# Binding an ATP-dependent protease from Echinimonadaceae

The target is an ATP-dependent protease from Echinimonadaceae, possibly a single domain of it.

Target sequence: MKQEQEFALFPLTAHVLPGGKLPLRIFEPRYVRMVRDAAAGGRPFCMCMLDVKAKPQTMMNMYPLATEVAIIDFDQLPDGMLGITVQGLRKRRLSRVWVEQDGLKVGETSVVPEWPKQGLSLTQHKIVDQLQRLYQDNESLQDLQLDFHDNDASWLCQRWLELLPMDPNDKQLLIEQPDCTAALAFLEQAIRTTGES

Starting minibinder: MDVEKIFRKFIRFFLDIFERYGMDEERDEVEELIKDDDLTKTRASRYLRELKKAVSKEKDNGFFDIAKIQLDVILFLLERV

Co-folded model of the target and the binder:
Amino acid sequence: MKQEQEFALFPLTAHVLPGGKLPLRIFEPRYVRMVRDAAAGGRPFCMCMLDVKAKPQTMMNMYPLATEVAIIDFDQLPDGMLGITVQGLRKRRLSRVWVEQDGLKVGETSVVPEWPKQGLSLTQHKIVDQLQRLYQDNESLQDLQLDFHDNDASWLCQRWLELLPMDPNDKQLLIEQPDCTAALAFLEQAIRTTGES
Amino acid sequence: MDVEKIFRKFIRFFLDIFERYGMDEERDEVEELIKDDDLTKTRASRYLRELKKAVSKEKDNGFFDIAKIQLDVILFLLERV
């Protein structure tokens, strides 16, 4: 019995995780086709992190933990480019990748379990407060209109991991864990700033 | 220093991107700043703002809008040290 499903693949140096939102500019014909197919109720697509060090001809030039997304908004950008906003639905693991005639990569995927909801300790509220301020102070982030899950460490860690510019290999190692424990420890270290002696 | 730690930890992400997209001048500047024992919050923040301007002028590869947000995150973290 096969549990795998086929998705078009959109490799990018940024990433979105379940529950997150990401605005994208779509201009390459292969990706315009990908978006059209998904919008018409056809083949869906995943976001995946591009491996910028991969040789140009490498078929698997992305990290294997992808995120299935839905298109939640369209925008016409000034240069005639297609603007879309995607929302992360669930994590999927790539098993096979191939390329179609126009260069669009496609992969077989299987679902990965979501991180369970996890409460926050008192010392972890700084992570929430700083994320909220970052979203309040940045117009582009405000435009995403995220509903904050203030009491869910798993949700909060994923929002931070989407924003932090970190080595994709390190990010992959955190998001492939069965829960947010490792990510939370990383964030406590990375964003602990004031009040230390 | 906390400034040195935050800047070095997060700016390294951009080195591989700079190499992939032929931004050799930006890559070289980051490498020099990472090695600088006298790196201050003011100098790090100034460089990040200049880098953000450079990234804003690039129209290729739709990720540059995301890169601007990522640089704002580093600036945000630096202001808290």

All structures and outcomes here are computed predictions, and none has been measured in the laboratory.

## 1. I6L and F10H

The starting binder is the first reference, the best design so far. In its first helix, Ile6 has no lasting contact, while Phe10 rests against the target's Leu164 and Pro165. With the swaps I6L and F10H, predicted affinity decreases.

Leu6 also stays clear. His10 hydrogen-bonds to Pro165's backbone but leaves Leu164. A polar ring may suit this hydrophobic patch less well, though the two swaps cannot be judged separately.

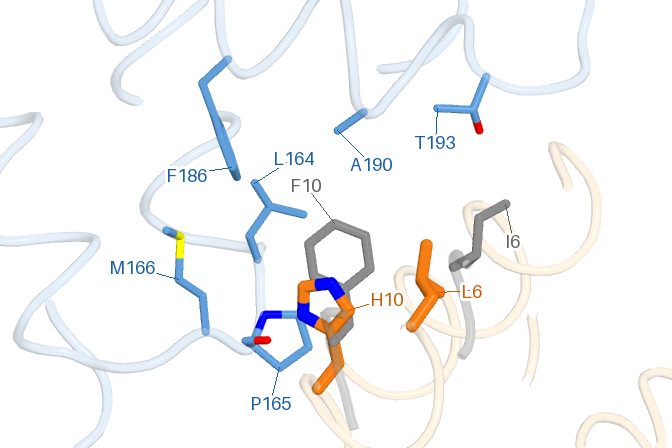
F10H and I6L near target Leu164, Pro165 and Phe186, with old side chains in gray, new ones in orange and target residues in blue. Only one of the repeated predictions is pictured each time, with dashes for its possible hydrogen bonds; the discussion ignores those that don't recur across predictions.

## 2. Q70E

Gln70, in the binder's fourth helix, lies against target Pro165. Swapping it for glutamate is predicted to diminish binding sharply.

The model cannot place the binder with confidence, so no new contacts can be described. Glutamate keeps glutamine's shape but adds a charge, which is probably costly to shield from water here.

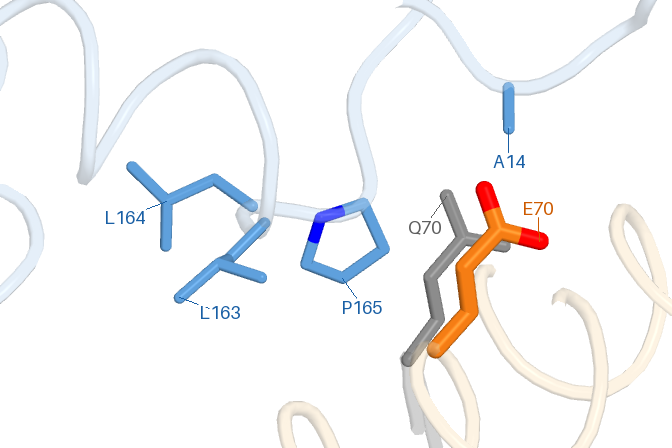
Q70E beside target Ala14, Leu163, Leu164 and Pro165.

## 3. Y21F

The binder's Tyr21, in the first helix, only grazes target Leu50. When Y21F removes its hydroxyl, the modelled interface deteriorates.

Phe21 makes no persistent contact, and binder Phe13 loses target Met166. The hydroxyl may help position the helix, but the contacts do not establish this.

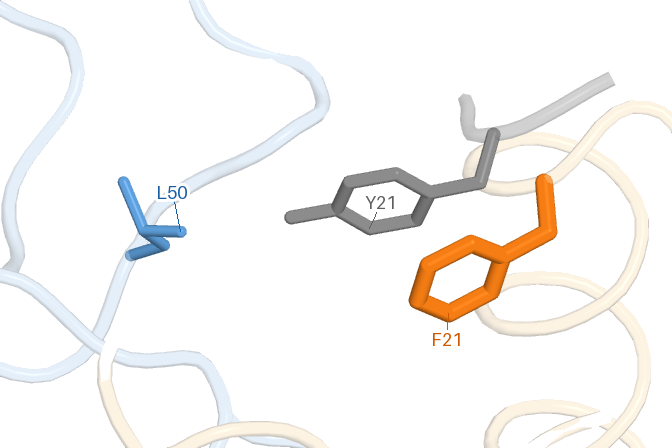
Y21F near target Leu50.

## 4. I74L

Ile74 reaches from the binder's fourth helix to target Pro165. The swap to leucine is predicted to be harmless, with no clear benefit.

Leu74 keeps that contact. Binder Phe10 gains target Met166 and Phe186, while binder Leu77 loses target Ile191. Either aliphatic shape seems adequate, and the reference retains isoleucine.

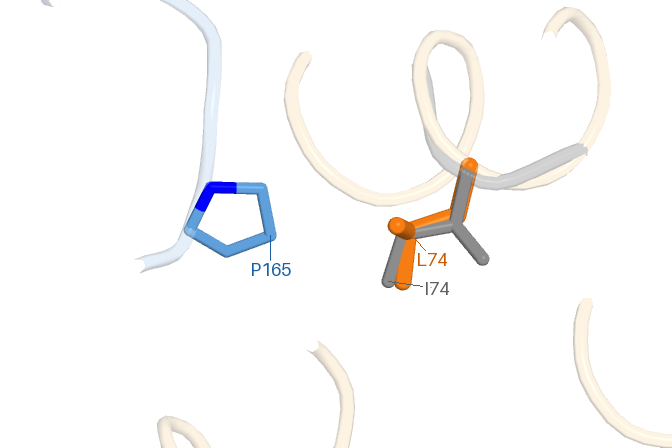
I74L beside target Pro165.

## 5. I66H

In the binder's fourth helix, Ile66 sits against the target's Ala14 and Leu22. With histidine in its place, predicted affinity increases, and this design becomes the reference.

His66 preserves both contacts and hydrogen-bonds to the backbone of target Pro23. Binder Arg20 also gains a bond to the backbone of target Val52. Histidine probably fits because it covers nonpolar surface while satisfying a backbone group that isoleucine's side chain cannot.

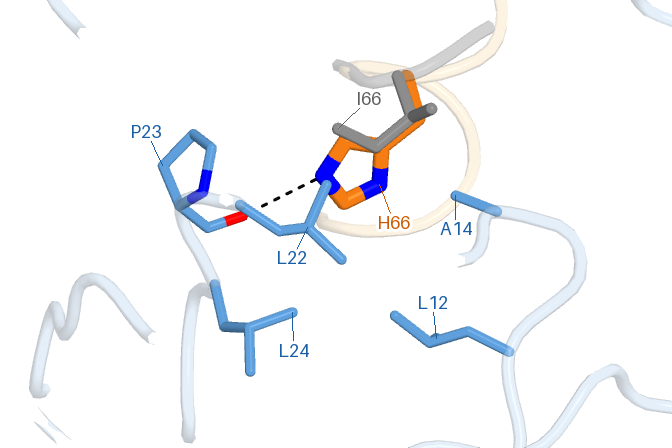
I66H among target Ala14, Leu22 and Pro23.

## 6. Q70E with His66

The Q70E swap is now made in the His66 reference, where binder Gln70 still meets target Pro165. Predicted binding is much weaker.

The binder shifts, and Glu70 finds no stable partner. Binder Phe10, Phe13 and Phe14 lose their contacts with target Leu164, Met166 and Pro165, respectively. A poorly accommodated charge seems to unsettle the neighboring helix too.

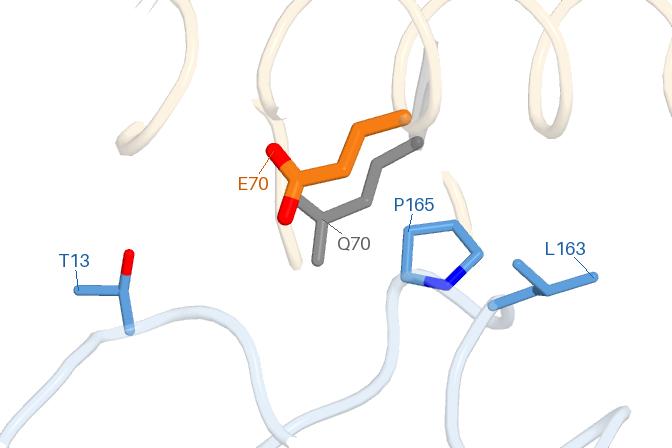
Q70E near target Thr13, Leu163 and Pro165.

## 7. F14V

Phe14, in the binder's first helix, leans on target Pro165. On swapping it for valine, the modelled interface deteriorates severely.

Val14 no longer holds the proline, and binder Phe10 and Phe13 lose contacts along target residues 164 to 166. A new salt bridge from binder Lys9 to target Asp170 does not compensate. Valine is hydrophobic but probably too short to replace the ring.

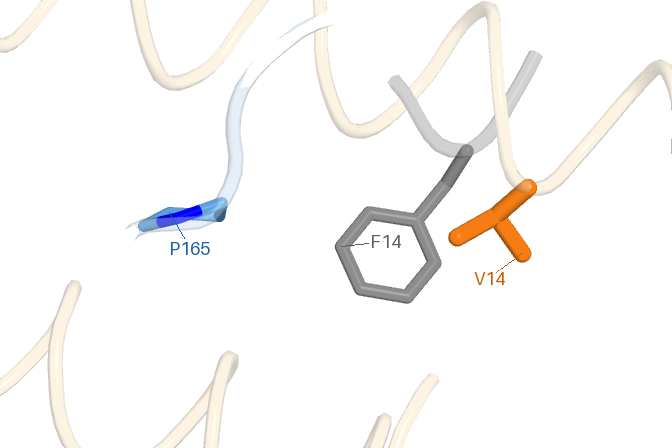
F14V beside target Pro165.

## 8. F14Q

This design gives binder position 14 a glutamine in place of the ring resting on target Pro165. The swap is predicted to be very harmful.

Gln14 merely brushes the proline, binder Phe13 loses it, and binder His66 loses its backbone partner. Since neither a short nonpolar chain nor a longer polar one serves, the position probably needs a broad hydrophobic face. Aromatic rings are common partners for proline.

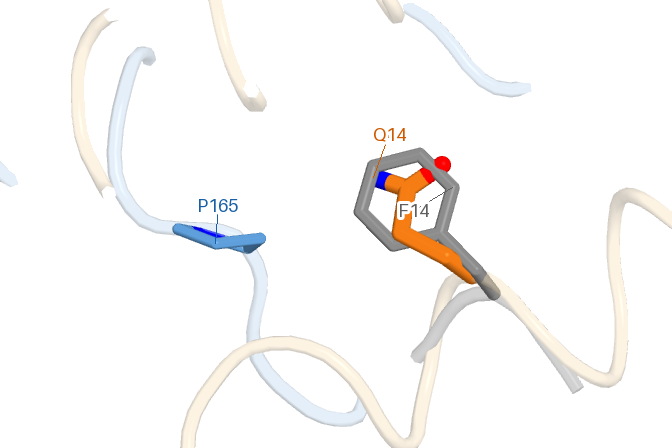
F14Q beside target Pro165.

## 9. Y21L

Binder Tyr21, with its glancing contact to target Leu50, is swapped for leucine. Predicted affinity decreases.

Leu21 has no lasting partner. Binder Ile17 and Arg20 let go of target Val52, and binder His66 moves its backbone bond from target Pro23 to Glu162. As phenylalanine also falls short, tyrosine may support the binding arrangement indirectly.

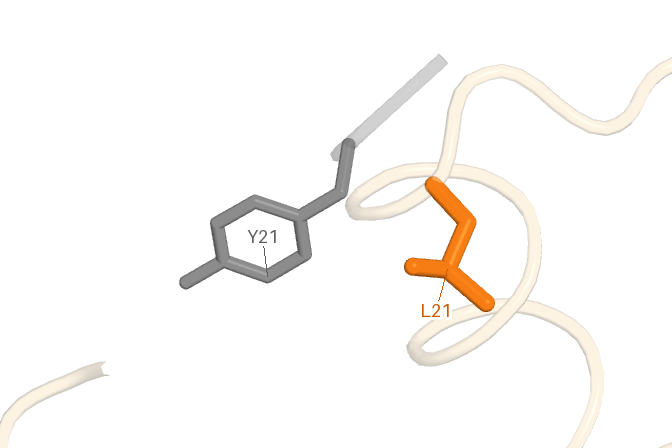
Y21L, with the old binder laid onto the new pose and no target residue near enough to draw.

## 10. E50K and G62I

Neither Glu50, in the binder's third helix, nor Gly62, in its fourth, makes steady contact with the target. Together, E50K and G62I are predicted to boost binding, and both enter the reference.

Lys50 remains out of contact, whereas Ile62 meets the target's Phe10, Leu12 and Phe27. Covering this hydrophobic patch is a plausible source of the gain, but the charge reversal at position 50 could also contribute.

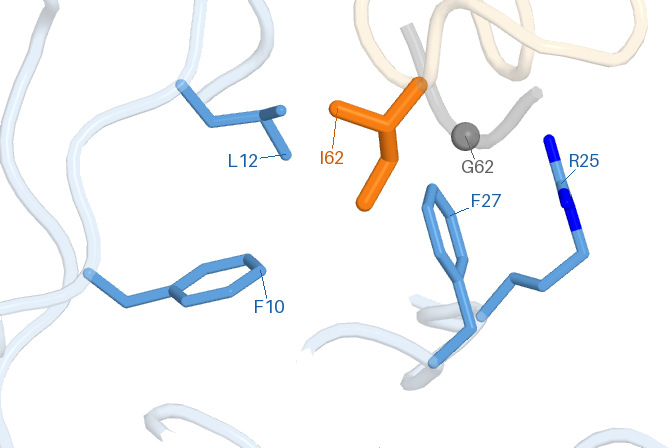
G62I among target Phe10, Leu12, Arg25 and Phe27.

## 11. I62P

Proline now replaces binder Ile62, which lies against target Phe10, Leu12 and Phe27. Predicted affinity is about the same, and isoleucine stays.

Pro62 touches only Phe27, so the wider coverage appears dispensable. Proline is often tolerated near the start of a helix, where its rigidity may offset lost packing.

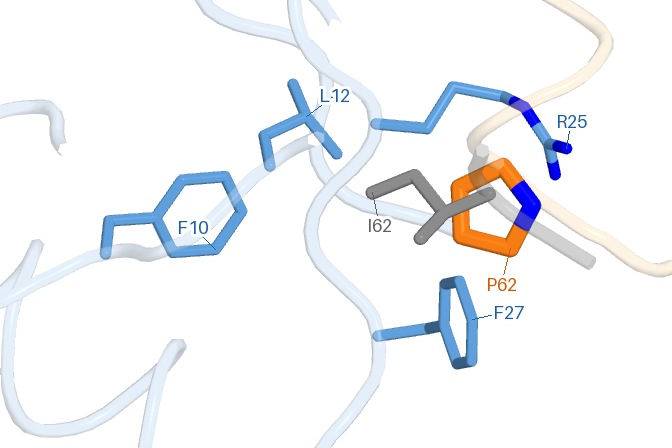
I62P near target Phe10, Leu12 and Phe27.

## 12. F63Y

Phe63, in the binder's fourth helix, contacts the target's Leu12, Thr13 and Leu50. With the swap to tyrosine, the modelled interface improves, giving a new reference.

Tyr63 keeps this packing, and its backbone hydrogen-bonds to Thr13. Binder Gln70 also gains a bond to Thr13's backbone. Neither bond uses the added hydroxyl, so its effect may be indirect, settling the helix against this target loop.

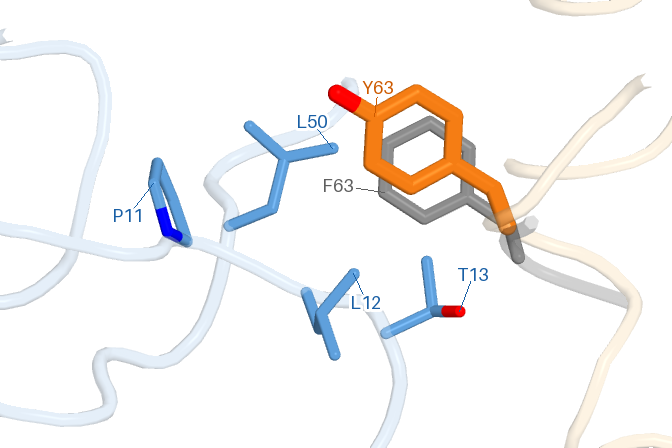
F63Y among target Leu12, Thr13 and Leu50.

## 13. Q70E with Tyr63

Binder Gln70 now bonds to the backbone of target Thr13 as well as touching Pro165. In this setting, Q70E is predicted to diminish binding, though less drastically than before.

Glu70 stays against Pro165 but loses the bond, and binder Tyr63 loses its own bond along with target Leu12 and Leu50. Glutamine's amide can donate a hydrogen bond and charged glutamate cannot, which probably adds to the cost of burying a charge.

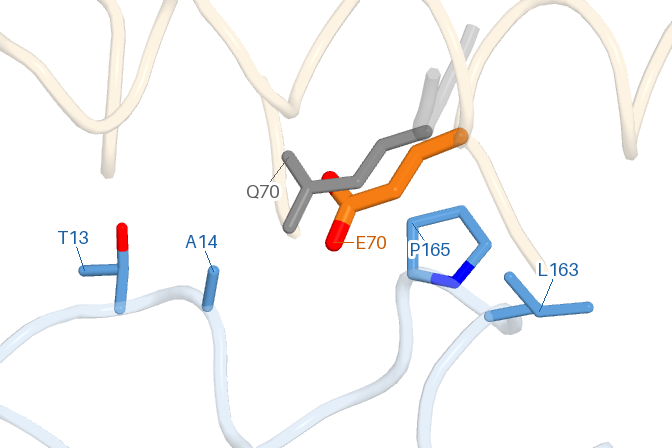
Q70E near target Thr13, Ala14 and Pro165.

## 14. K9Q

Lys9, in the binder's first helix, lies along target Phe186. Swapping it for glutamine leaves predicted binding essentially unchanged, and the reference keeps lysine.

Gln9 only skims target Phe186 and Ala190. Neither the positive charge nor the closer contact appears to matter much.

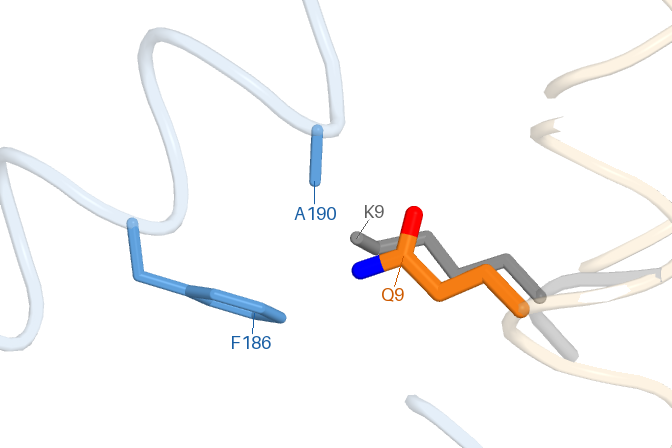
K9Q near target Phe186 and Ala190.

## 15. V81S

The binder's last residue, Val81, has no regular partner on the target. V81S is predicted to be neutral and is not carried forward.

Ser81 lightly touches target Thr194. This end of the chain probably contributes too little for its polarity to matter.

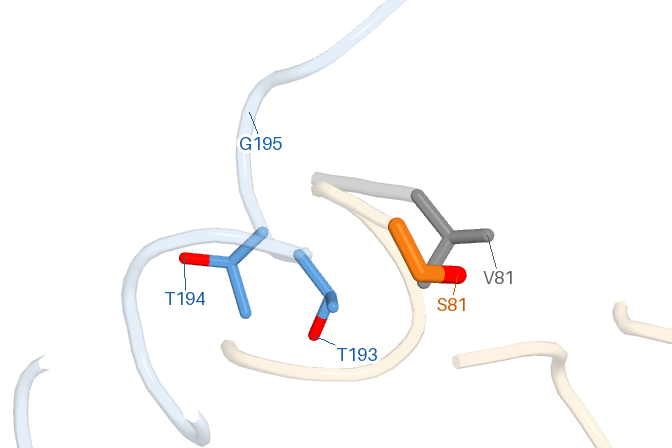
V81S near target Thr193, Thr194 and Gly195.

## 16. R80N

Arg80, in the binder's fourth helix, hydrogen-bonds to target Gln130 but sits near the like-charged target Arg133. With asparagine there, predicted affinity holds steady, so arginine remains.

Asn80 rests against Arg133 and hydrogen-bonds to it. Relief from repulsion may be balanced by losing the Gln130 bond.

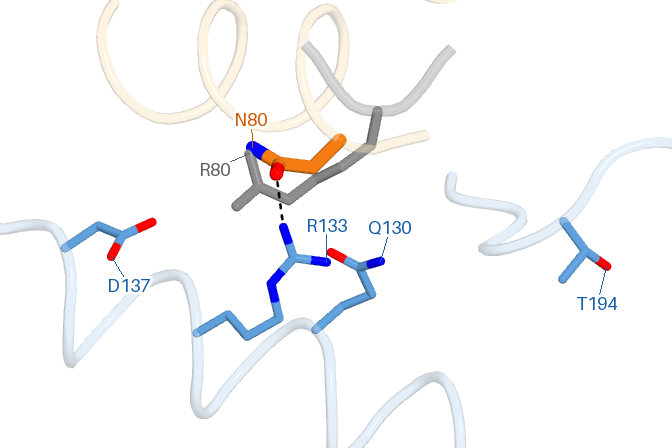
R80N beside target Gln130 and Arg133.

## 17. H66W

Binder His66 contacts target Ala14 and Leu22 and bonds to the backbone of Pro23. After a swap to tryptophan, predicted binding is weaker.

Trp66 covers more surface, adding packing with target Pro23 and Leu141. However, the backbone bond disappears, as does the bond from binder Gln70 to target Thr13. Like the isoleucine result, this suggests that a well-placed polar ring is worth more here than hydrophobic bulk.

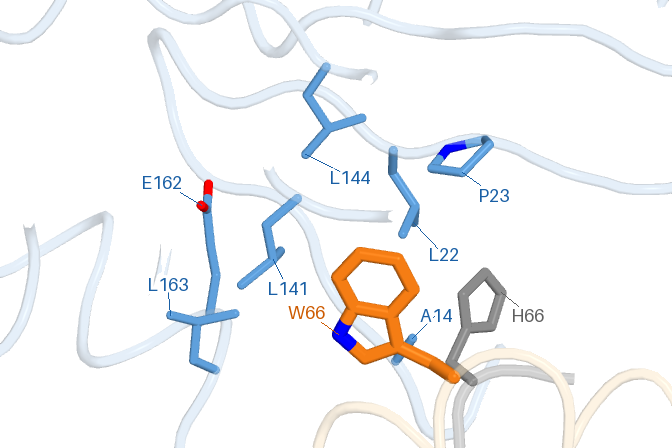
H66W among target Ala14, Leu22, Pro23 and Leu141.

## 18. D16I

Asp16, in the binder's first helix, touches target Val52 and Lys53 and forms a salt bridge with the lysine. The swap to isoleucine is predicted to be harmful.

Ile16 touches both residues but cannot pair with the charge, and binder Gln70 again loses its bond to target Thr13. The missing salt bridge is the likeliest cause.

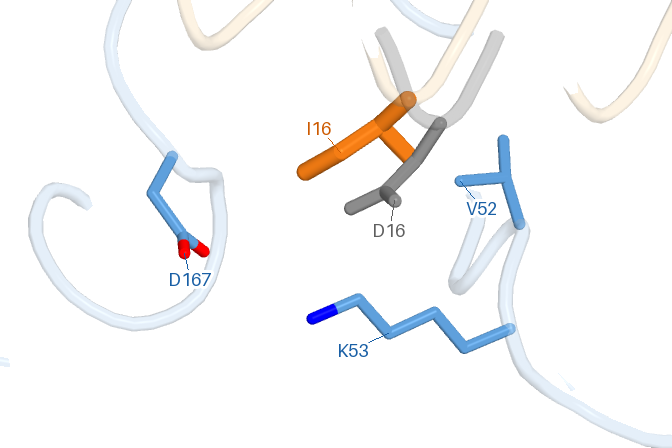
D16I beside target Val52 and Lys53.

## The resulting binder

Design 12 is the best overall, carrying E50K, G62I, F63Y and I66H. Its interface is modelled with confidence, and its predicted binding is much stronger than that of the starting binder.

Final sequence: MDVEKIFRKFIRFFLDIFERYGMDEERDEVEELIKDDDLTKTRASRYLRKLKKAVSKEKDNIYFDHAKIQLDVILFLLERV

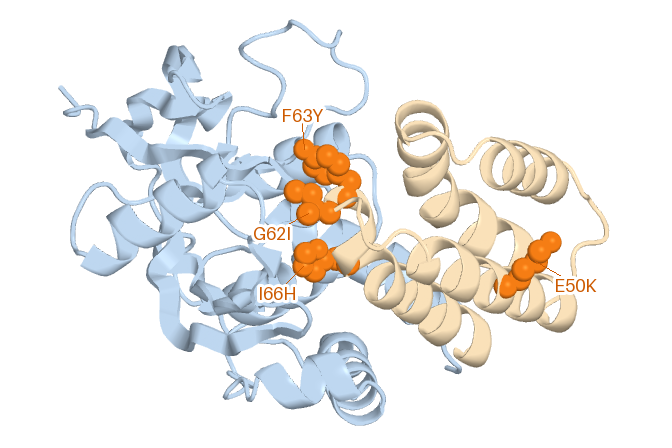
The whole final complex, with the target in pale blue, the binder in pale orange and side chains that differ from the start as orange spheres.

## What the predictions favor

The binder's first and fourth helices carry the interface. Around target Pro165, the predictions favor aromatic rings, most clearly binder Phe14 and probably Phe10, with isoleucine or leucine at binder position 74. Binder Val73, Phe76 and Leu77 extend the hydrophobic contact toward target Leu134 and Ile191, although none was varied.

Near target Thr13 and Pro23, the predictions favor side chains that combine packing with hydrogen bonding: binder Tyr63, His66 and a neutral Gln70. Isoleucine and proline serve equally at binder position 62, facing target Phe27. Binder Asp16 supplies a negative charge for target Lys53, and binder Tyr21 is worth keeping despite its scant contact. Binder positions 9, 80 and 81 accept the small polar substitutes tried.

The swaps to avoid most are glutamate at binder position 70 and valine or glutamine at 14. The predictions also disfavor trading the polar interactions at binder positions 16 and 66 for hydrophobic surface.